Side-chain substitutions in a minibinder against a CopY family regulator

The target was a CopY family transcriptional regulator from Thermoproteaceae: MVSTEKRRLLTIGPLEADIIGILGRLKEATANEIWNELNKAGRKTAYTTILTVLSRLYTRGLVAKRQKAMNNAKQYVYKLTITDEMKYDLIRQHIYIIGRMFGSEGLNIMAKLLLDYGPTYNYDDLGDEYM

The starting design was a helical minibinder of 89 residues: SGELDRKVSNPAFIDQLKAALSEALERELLTPADQKYALALMEQVFGARASAEVNPEDEELQAEYSEDIMSAGRNMYAIVDKYRDALNQ

Modelled complex:
């Protein structure tokens, strides 16, 4: 019997999206490395906030962690556990929400925007626009 | 020291150490090596506390988590003590 946890993943917040993007690029990273990436991008966030978000992503099944020893400390290395099926499901949920807000007109606007920008659009530049 | 061991068993003292390290991080007082170590120790406390909440009935795991917190606390104290004068500026 398939878990219903997927149906509870209706929203991904901006910081969660940033962390997911960083882990996708780095393949795996420590919380310190994620924090450094956010600082380099000008998205200064408290280190403890990043730990809280990572814990939330772990609980929701979006990231995995493994322990790595470091000089009398225990450190975690994080990686994404988002499958292609989960990506499609998350995208469907966003399409559903837009349809709830604006009906078929909203879906037509989405399609037009996607055709105008296409899959080769640099989403890093788009992220700067909406920061 | 026995005095330090008693202090690090107190969650409030651990929170005070976290606050002091957070201040040192914000003010960029730590060497790069000490910063990297402090971040790992803060993560160790966070992770052990989270694990203790989800495994309340396993006494052996609870003892392990408690030792992880106390061990991190002792090492956090050593960093805070090293930077005591800078923090008081």
């Amino acid at each position: 019997m398939v878990s219903t946890e997927k149906r509870r993943l209706l929203t991904i917040g901006p910081l969660e999206a940033d962390i997911i993007g960083i882990l996708g690029r780095l393949k795996e990273a420590t919380a310190n490395e994620i924090w450094n990436e956010l600082n380099k991008a000008g998205r200064k966030t408290a280190y403890t906030t990043i730990l809280t978000v990572l814990s939330r992503l772990y609980t929701r099944g979006l990231v995995a962690k493994r322990q790595k020893a470091m000089n009398n400390a225990k450190q975690y290395v994080y990686k994404l556990t988002i499958t292609d099926e989960m990506k499609y499901d998350l995208i469907r949920q966003h399409i559903y929400i837009i349809g709830r807000m604006f009906g078929s007109e909203g879906l037509n606007i989405m399609a037009k925007l996607l055709l105008d920008y296409g899959p080769t659009y640099n989403y890093d530049d788009l992220g700067d626009e909406y920061m | 020291s026995g005095e330090l061991d008693r202090k690090v068993s107190n969650p409030a003292f651990i929170d005070q150490l976290k606050a002091a390290l957070s201040e040192a991080l914000e003010r960029e007082l730590l060497t790069p090596a000490d910063q990297k170590y402090a971040l790992a120790l803060m993560e160790q406390v966070f992770g052990a506390r989270a694990s203790a909440e989800v495994n309340p009935e396993d006494e052996e795991l609870q003892a392990e988590y408690s030792e992880d917190i106390m061990s991190a606390g002792r090492n956090m104290y050593a960093i805070v003590d090293k930077y005591r004068d800078a923090l008081n500026q």

The site on the target had a helical part, including Asn32, Trp35 and the surface from Tyr47 to Thr59, and a part made largely of strands, from Lys65 to Tyr78. The binder met it mainly through helix 3, with help from helix 4. All structures and binding outcomes here were computed, not measured. Each mutant of the binder was built on, and compared with, the best design so far, called the template.

The Ser22→Asp + Leu39→Ser mutant, set against the starting design, was predicted to be a far stronger binder. Ser22, in helix 2, had made no lasting contact, whereas Asp22 hydrogen-bonded to target Thr48 and to the backbone of Tyr47 and Thr48. A carboxylate suits the exposed backbone amides at the start of a helix. Ser39 gave up the leucine's contact with target Trp35 but hydrogen-bonded to Asn32, and binder Leu25 and Gln35 now reached the tryptophan. Neither substitution could be credited alone, and both entered the template.

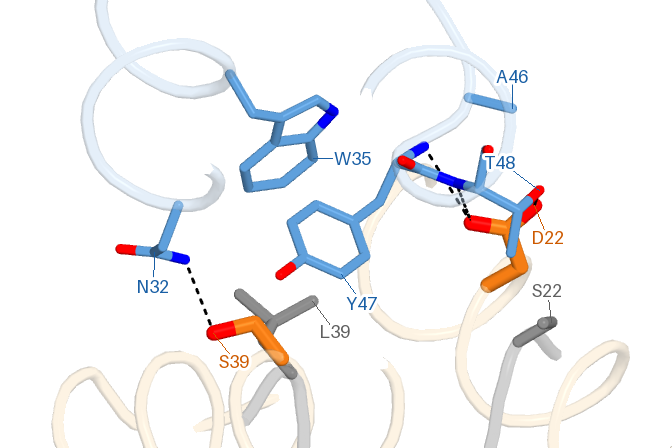
Leu39→Ser and Ser22→Asp, with old side chains in gray, new ones in orange, and target residues, including Asn32, Trp35, Tyr47 and Thr48, in blue. Dashes in these pictures mark polar contacts in a single prediction; the text goes by what most predictions agree on, which may be fewer bonds.

The computed outcome of Gln44→Arg was a large loss of binding. Gln44 had rested against target Ala73 and Lys74 and hydrogen-bonded to the Lys74 backbone. The mutant could not be placed reliably, but a longer, positively charged side chain was plausibly a poor neighbor for that lysine.

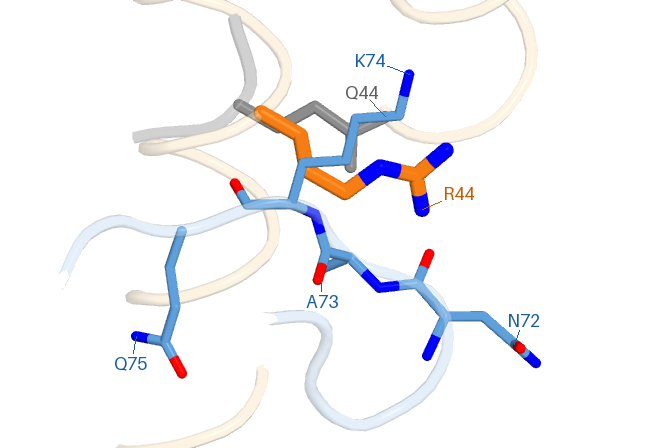
Gln44→Arg, laid onto the template's pose, near target Ala73 and Lys74.

Predicted affinity after Leu25→Ala + Asp68→Ile stood far below that of the template. Leu25 had lain against target Trp35 and Tyr47, and Asp68, in helix 4, had formed a salt bridge with target Lys74. Alanine would shrink the hydrophobic contact and isoleucine would abolish the charge pair. No dependable complex emerged, and either change could have been responsible.

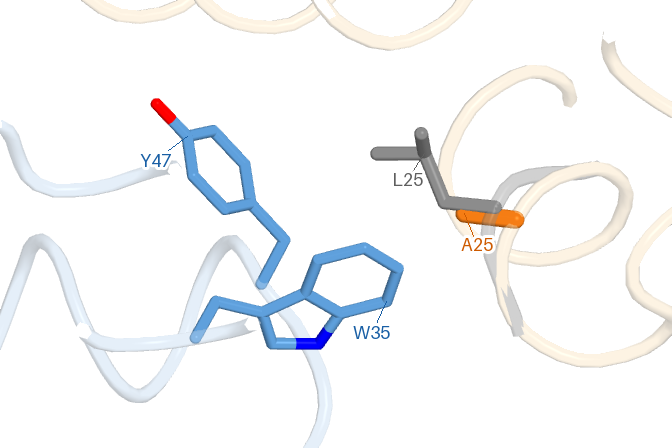
Leu25→Ala, laid onto the template's pose, beside target Trp35 and Tyr47.

The Leu41→Trp mutant was modeled as a much weaker binder than the template. Leu41 had only grazed target Ala73, while the tryptophan pressed against both Asn72 and Ala73. These contacts did not explain the loss, but they showed that touching more of the target need not improve a design.

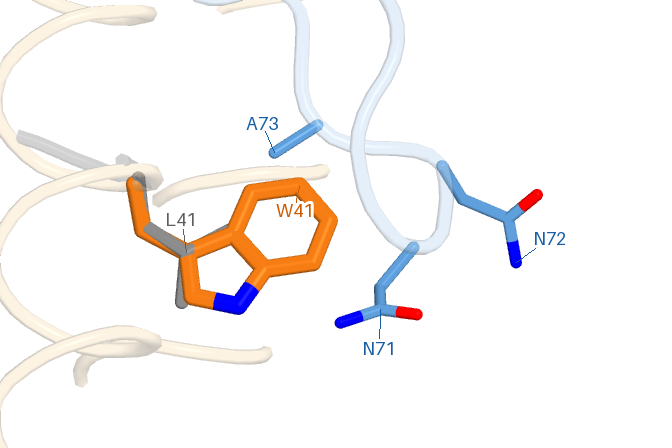
Leu41→Trp beside target Asn71, Asn72 and Ala73.

For Gln35→Thr + Glu43→Trp, the predicted outcome was a severe loss of engagement. Gln35 had hydrogen-bonded to target Asn32 and Asn36. Glu43 had sat among target Leu51, Gln75 and Tyr76, with a hydrogen bond to Tyr78. An indole may have been too bulky for that space, although the mutant's position was uncertain and the shorter Thr35 may also have mattered.

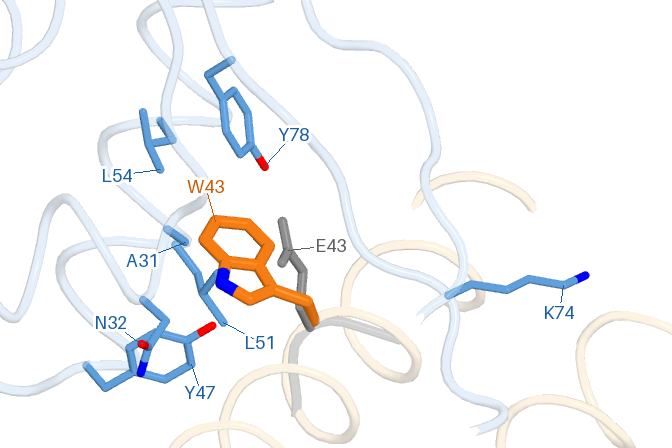
Glu43→Trp, laid onto the template's pose, near target Tyr47, Leu51 and Tyr78.

Computed affinity after Leu41→Tyr fell far below the template's. The leucine's glancing contact with target Ala73 gave way to a complex with no well-defined arrangement. Since tryptophan had also fared badly, this position at the rim seemed unsuited to large aromatic rings.

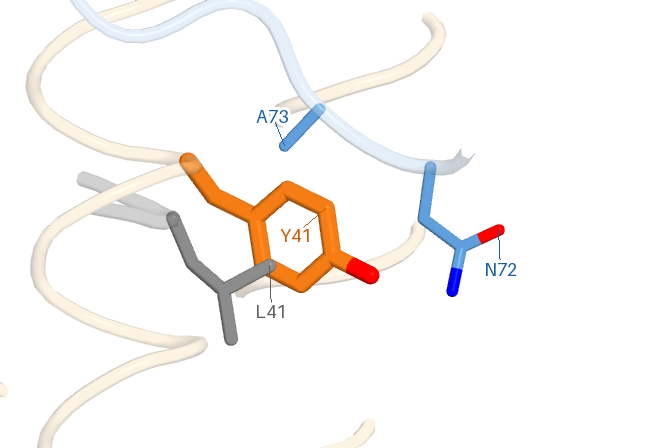
Leu41→Tyr beside target Asn72 and Ala73.

The Tyr37→Phe mutant was predicted to bind about as well as the template, which was retained. The ring kept its contact with target Asn71 and also reached Ala73. The tyrosine hydroxyl had made no hydrogen bond to the target, which probably explains why its removal mattered little.

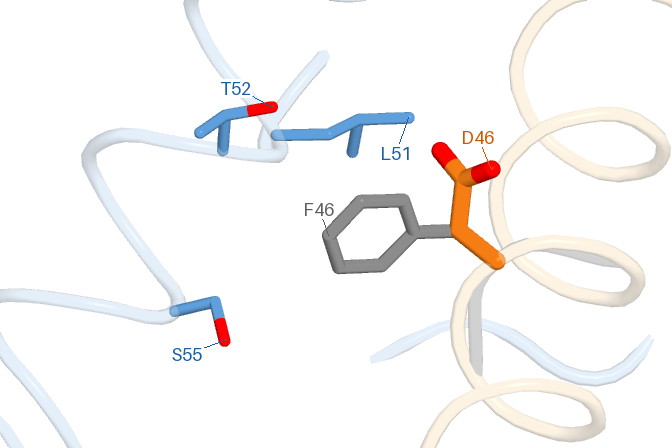
Phe46→Asp, laid onto the template's pose, near target Leu51, Thr52 and Ser55.

That substitution belonged to Ala40→Gly + Phe46→Asp, the mutant tried immediately before Tyr37→Phe, whose modeled outcome was a large loss of binding. Ala40 had touched target Gln75, and Phe46 had covered target Leu51, Thr52 and Ser55. Glycine tends to loosen a helix, and aspartate would put a charge against a partly nonpolar surface. No trustworthy placement was found, and the effects were not separated.

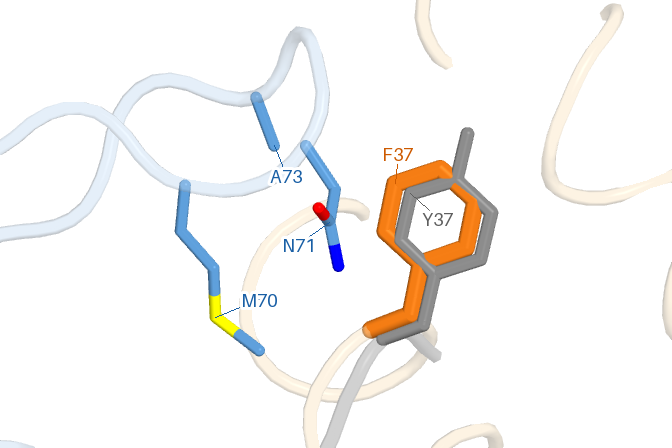
Tyr37→Phe beside target Met70, Asn71 and Ala73.

Expected affinity after Asp22→Tyr + Ser39→Met stood far below that of the template. Tyr22 leaned on target Ala46 and Tyr47 but made none of the aspartate's hydrogen bonds. Met39 reached target Trp35 and lost the hydrogen bond to Asn32, while binder Leu25 slipped off the tryptophan. Nonpolar contact apparently could not replace the polar interactions, though each position's share was unknown.

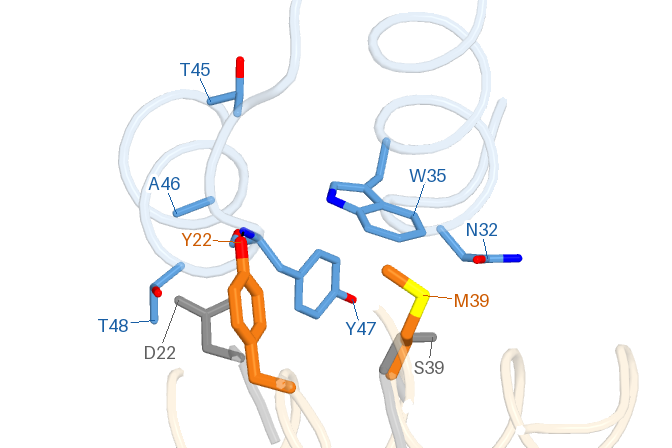
Ser39→Met and Asp22→Tyr near target Asn32, Trp35, Ala46, Tyr47 and Thr48.

The Glu43→Asp mutant, set against the template, was a stronger binder in the prediction. Shorter by one methylene group, Asp43 kept the hydrogen bond to target Tyr78, gave up contact with Gln75 and gained a hydrogen bond to the Tyr76 backbone. The backbone of binder Gly47 now bonded to target Lys65, and binder Ala50 met target Ser55, although binder Gln35 lost contacts and Phe46 shifted. The shorter acid may have let helix 3 seat more closely. This mutant became the template.

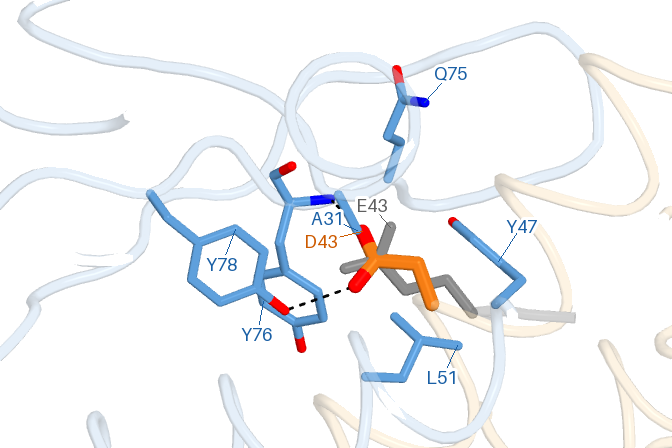
Glu43→Asp among target Leu51, Gln75, Tyr76 and Tyr78.

The computed outcome of Asn75→Asp was essentially no change in binding, and the template stayed. Asn75, in helix 4, had hydrogen-bonded to the backbone of target Asn72, which the aspartate only brushed. That bond to a loop appeared to be dispensable.

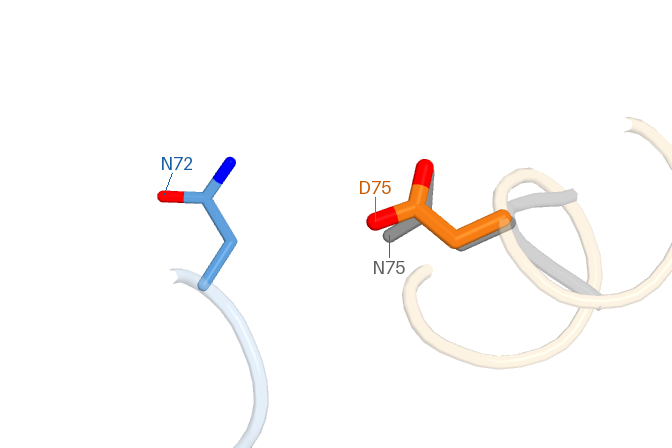
Asn75→Asp beside target Asn72.

Predicted affinity after Ser39→Leu + Ser51→Asp stood about level with the template's. Leu39 regained contact with target Trp35 but lost the hydrogen bonds to Asn32 and Tyr47, and binder Asp22 lost its bond to the target Tyr47 backbone. Asp51 turned the serine's hydrogen bond with target Lys65 into a salt bridge and also bonded to Tyr58. A gain may have offset a loss, or both substitutions may have been neutral. Neither was kept.

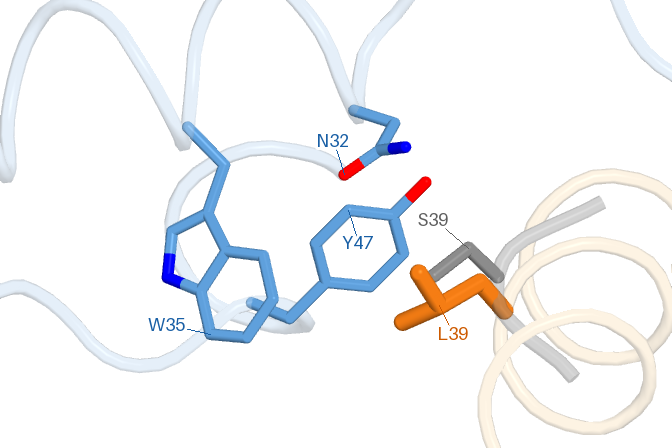
Ser39→Leu beside target Asn32, Trp35 and Tyr47.

The Met42→Leu mutant was predicted to be a weaker binder than the template. Met42 had lain against target Tyr47, and leucine kept that contact while adding Thr48. The contacts gave no clear cause, but flexible methionine may have fitted the ring better than a branched side chain did.

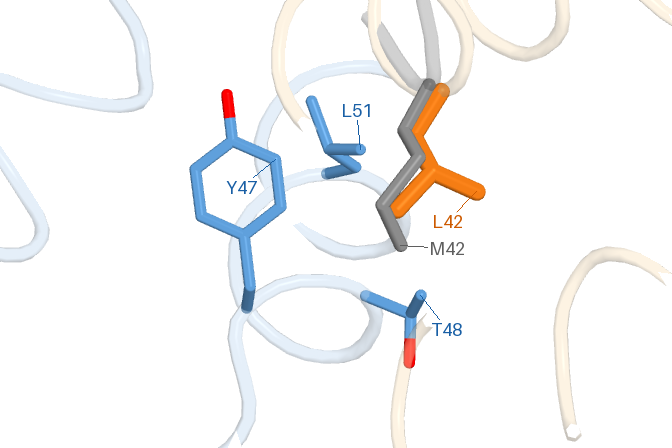
Met42→Leu near target Tyr47, Thr48 and Leu51.

The modeled result of Gln44→Glu + Ala50→Pro was a steep loss of engagement. Gln44 had bonded to the backbone of target Lys74, and Ala50 had nestled against target Ser55 and Tyr58. Glutamate lacks the amide's hydrogen bond donor, and proline would be likely to distort helix 3. With no credible bound structure, both explanations remained open.

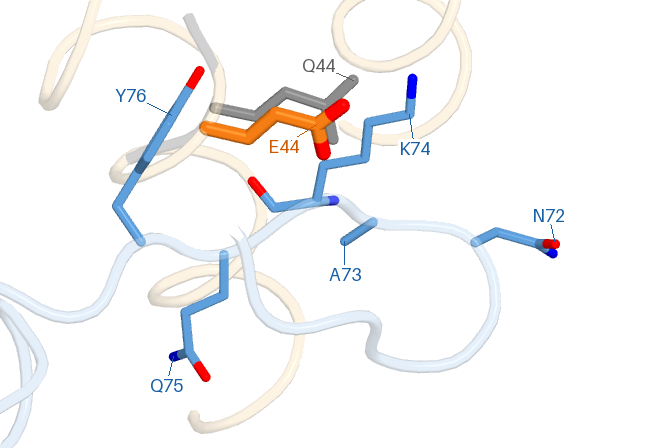
Gln44→Glu, laid onto the template's pose, near target Ala73, Lys74 and Gln75.

Computed affinity after Ala50→Leu + Asp68→Glu lay far below that of the template. Leu50 still met target Ser55 and Tyr58 and also reached Lys65. However, binder Gly47 lost its backbone bond to that lysine, and binder Val54 came away from target Tyr58 and Thr59. The larger side chain may have propped this end of helix 3 off the surface. Glu68 kept the salt bridge to target Lys74 without the aspartate's close packing, so it may have contributed too.

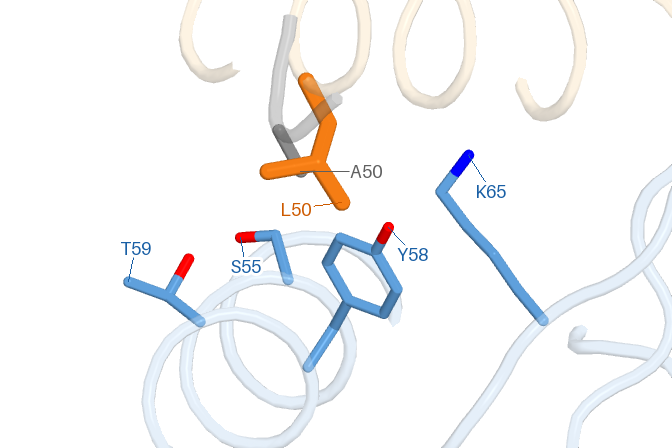
Ala50→Leu among target Ser55, Tyr58, Thr59 and Lys65.

The Asp43→Trp + Asp68→Gln mutant was expected to bind much more weakly than the template. It removed both the carboxylate that bonded to target Tyr76 and Tyr78 and the charge that paired with target Lys74, and its docking was unresolved. As before, tryptophan at position 43 came with another substitution and could not be judged alone.

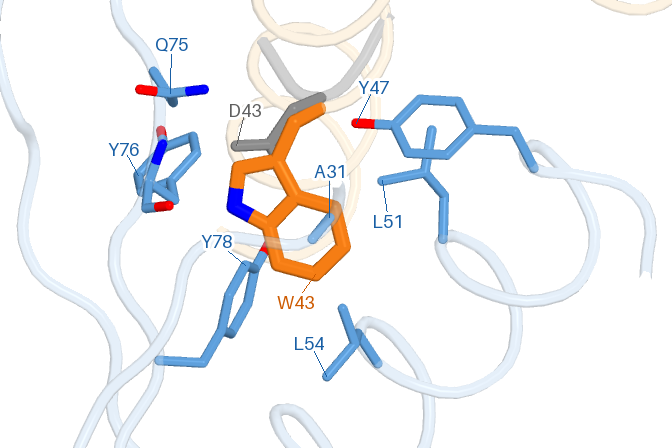
Asp43→Trp, laid onto the template's pose, near target Leu51, Tyr76 and Tyr78.

The predicted outcome of Gln44→Asp + Ser51→Glu was a large loss of binding. The original side chains had hydrogen-bonded to the target's Lys74 backbone and to its Lys65, respectively, and the mutant had no convincing placement. An acid at position 51 had been tolerated in an earlier pair, whereas every mutant lacking Gln44 had fared badly, so position 44 was the likelier cause.

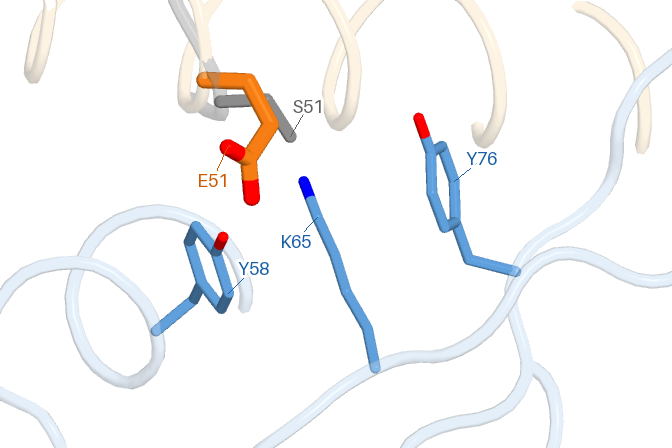
Ser51→Glu, laid onto the template's pose, near target Tyr58, Lys65 and Tyr76.

Modeled affinity after Asp43→Phe stood far below the template's. No reliable complex was obtained, but here the effect belonged to position 43 alone. A phenyl ring cannot make the aspartate's hydrogen bonds to target Tyr76 and Tyr78, and it probably crowded the space, consistent with both mutants that had tryptophan there.

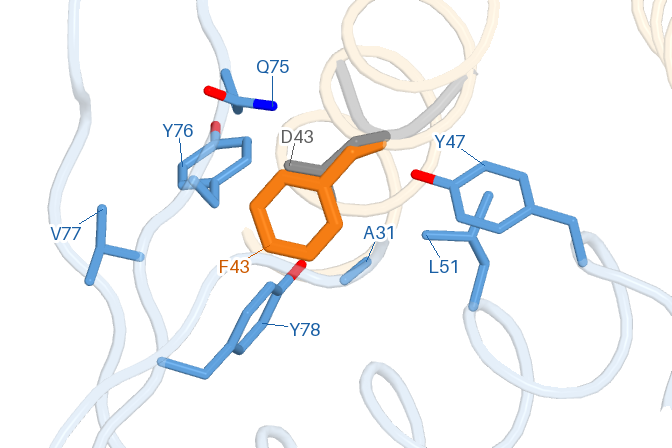
Asp43→Phe, laid onto the template's pose, among target Leu51, Tyr76 and Tyr78.

The best design carried Ser22→Asp + Leu39→Ser + Glu43→Asp. Its interface was modeled with confidence, and its predicted binding was far better than that of the start.

Its sequence was: SGELDRKVSNPAFIDQLKAALDEALERELLTPADQKYASALMDQVFGARASAEVNPEDEELQAEYSEDIMSAGRNMYAIVDKYRDALNQ

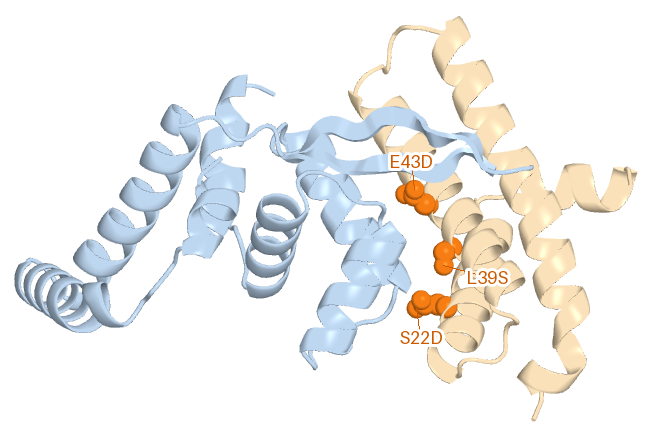
The whole final complex, with the target in pale blue, the binder in pale orange, and side chains that differ from the start as orange spheres.

For this target, the predictions favored compact polar side chains that could hydrogen-bond to its backbone. The clearest case was binder position 43, where aspartate reached target Tyr76 and Tyr78 and outperformed both glutamate and phenylalanine. They also favored keeping binder Gln44 against the backbone of target Lys74. Binder Asp22, at target Tyr47 and Thr48, and binder Ser39, at target Asn32, were favored as a pair.

Around these, the preferred binder had methionine at 42 against target Tyr47. On the less direct evidence of paired substitutions, it also kept hydrophobic side chains at 25 and 46, small alanines at 40 and 50, and aspartate at 68 opposite target Lys74. Binder positions 37 and 75 accepted conservative changes. The predictions disfavored aromatic rings at 41 or 43, charged residues at 44, and mutants that put glycine or proline into helix 3 or added bulk at the expense of existing hydrogen bonds.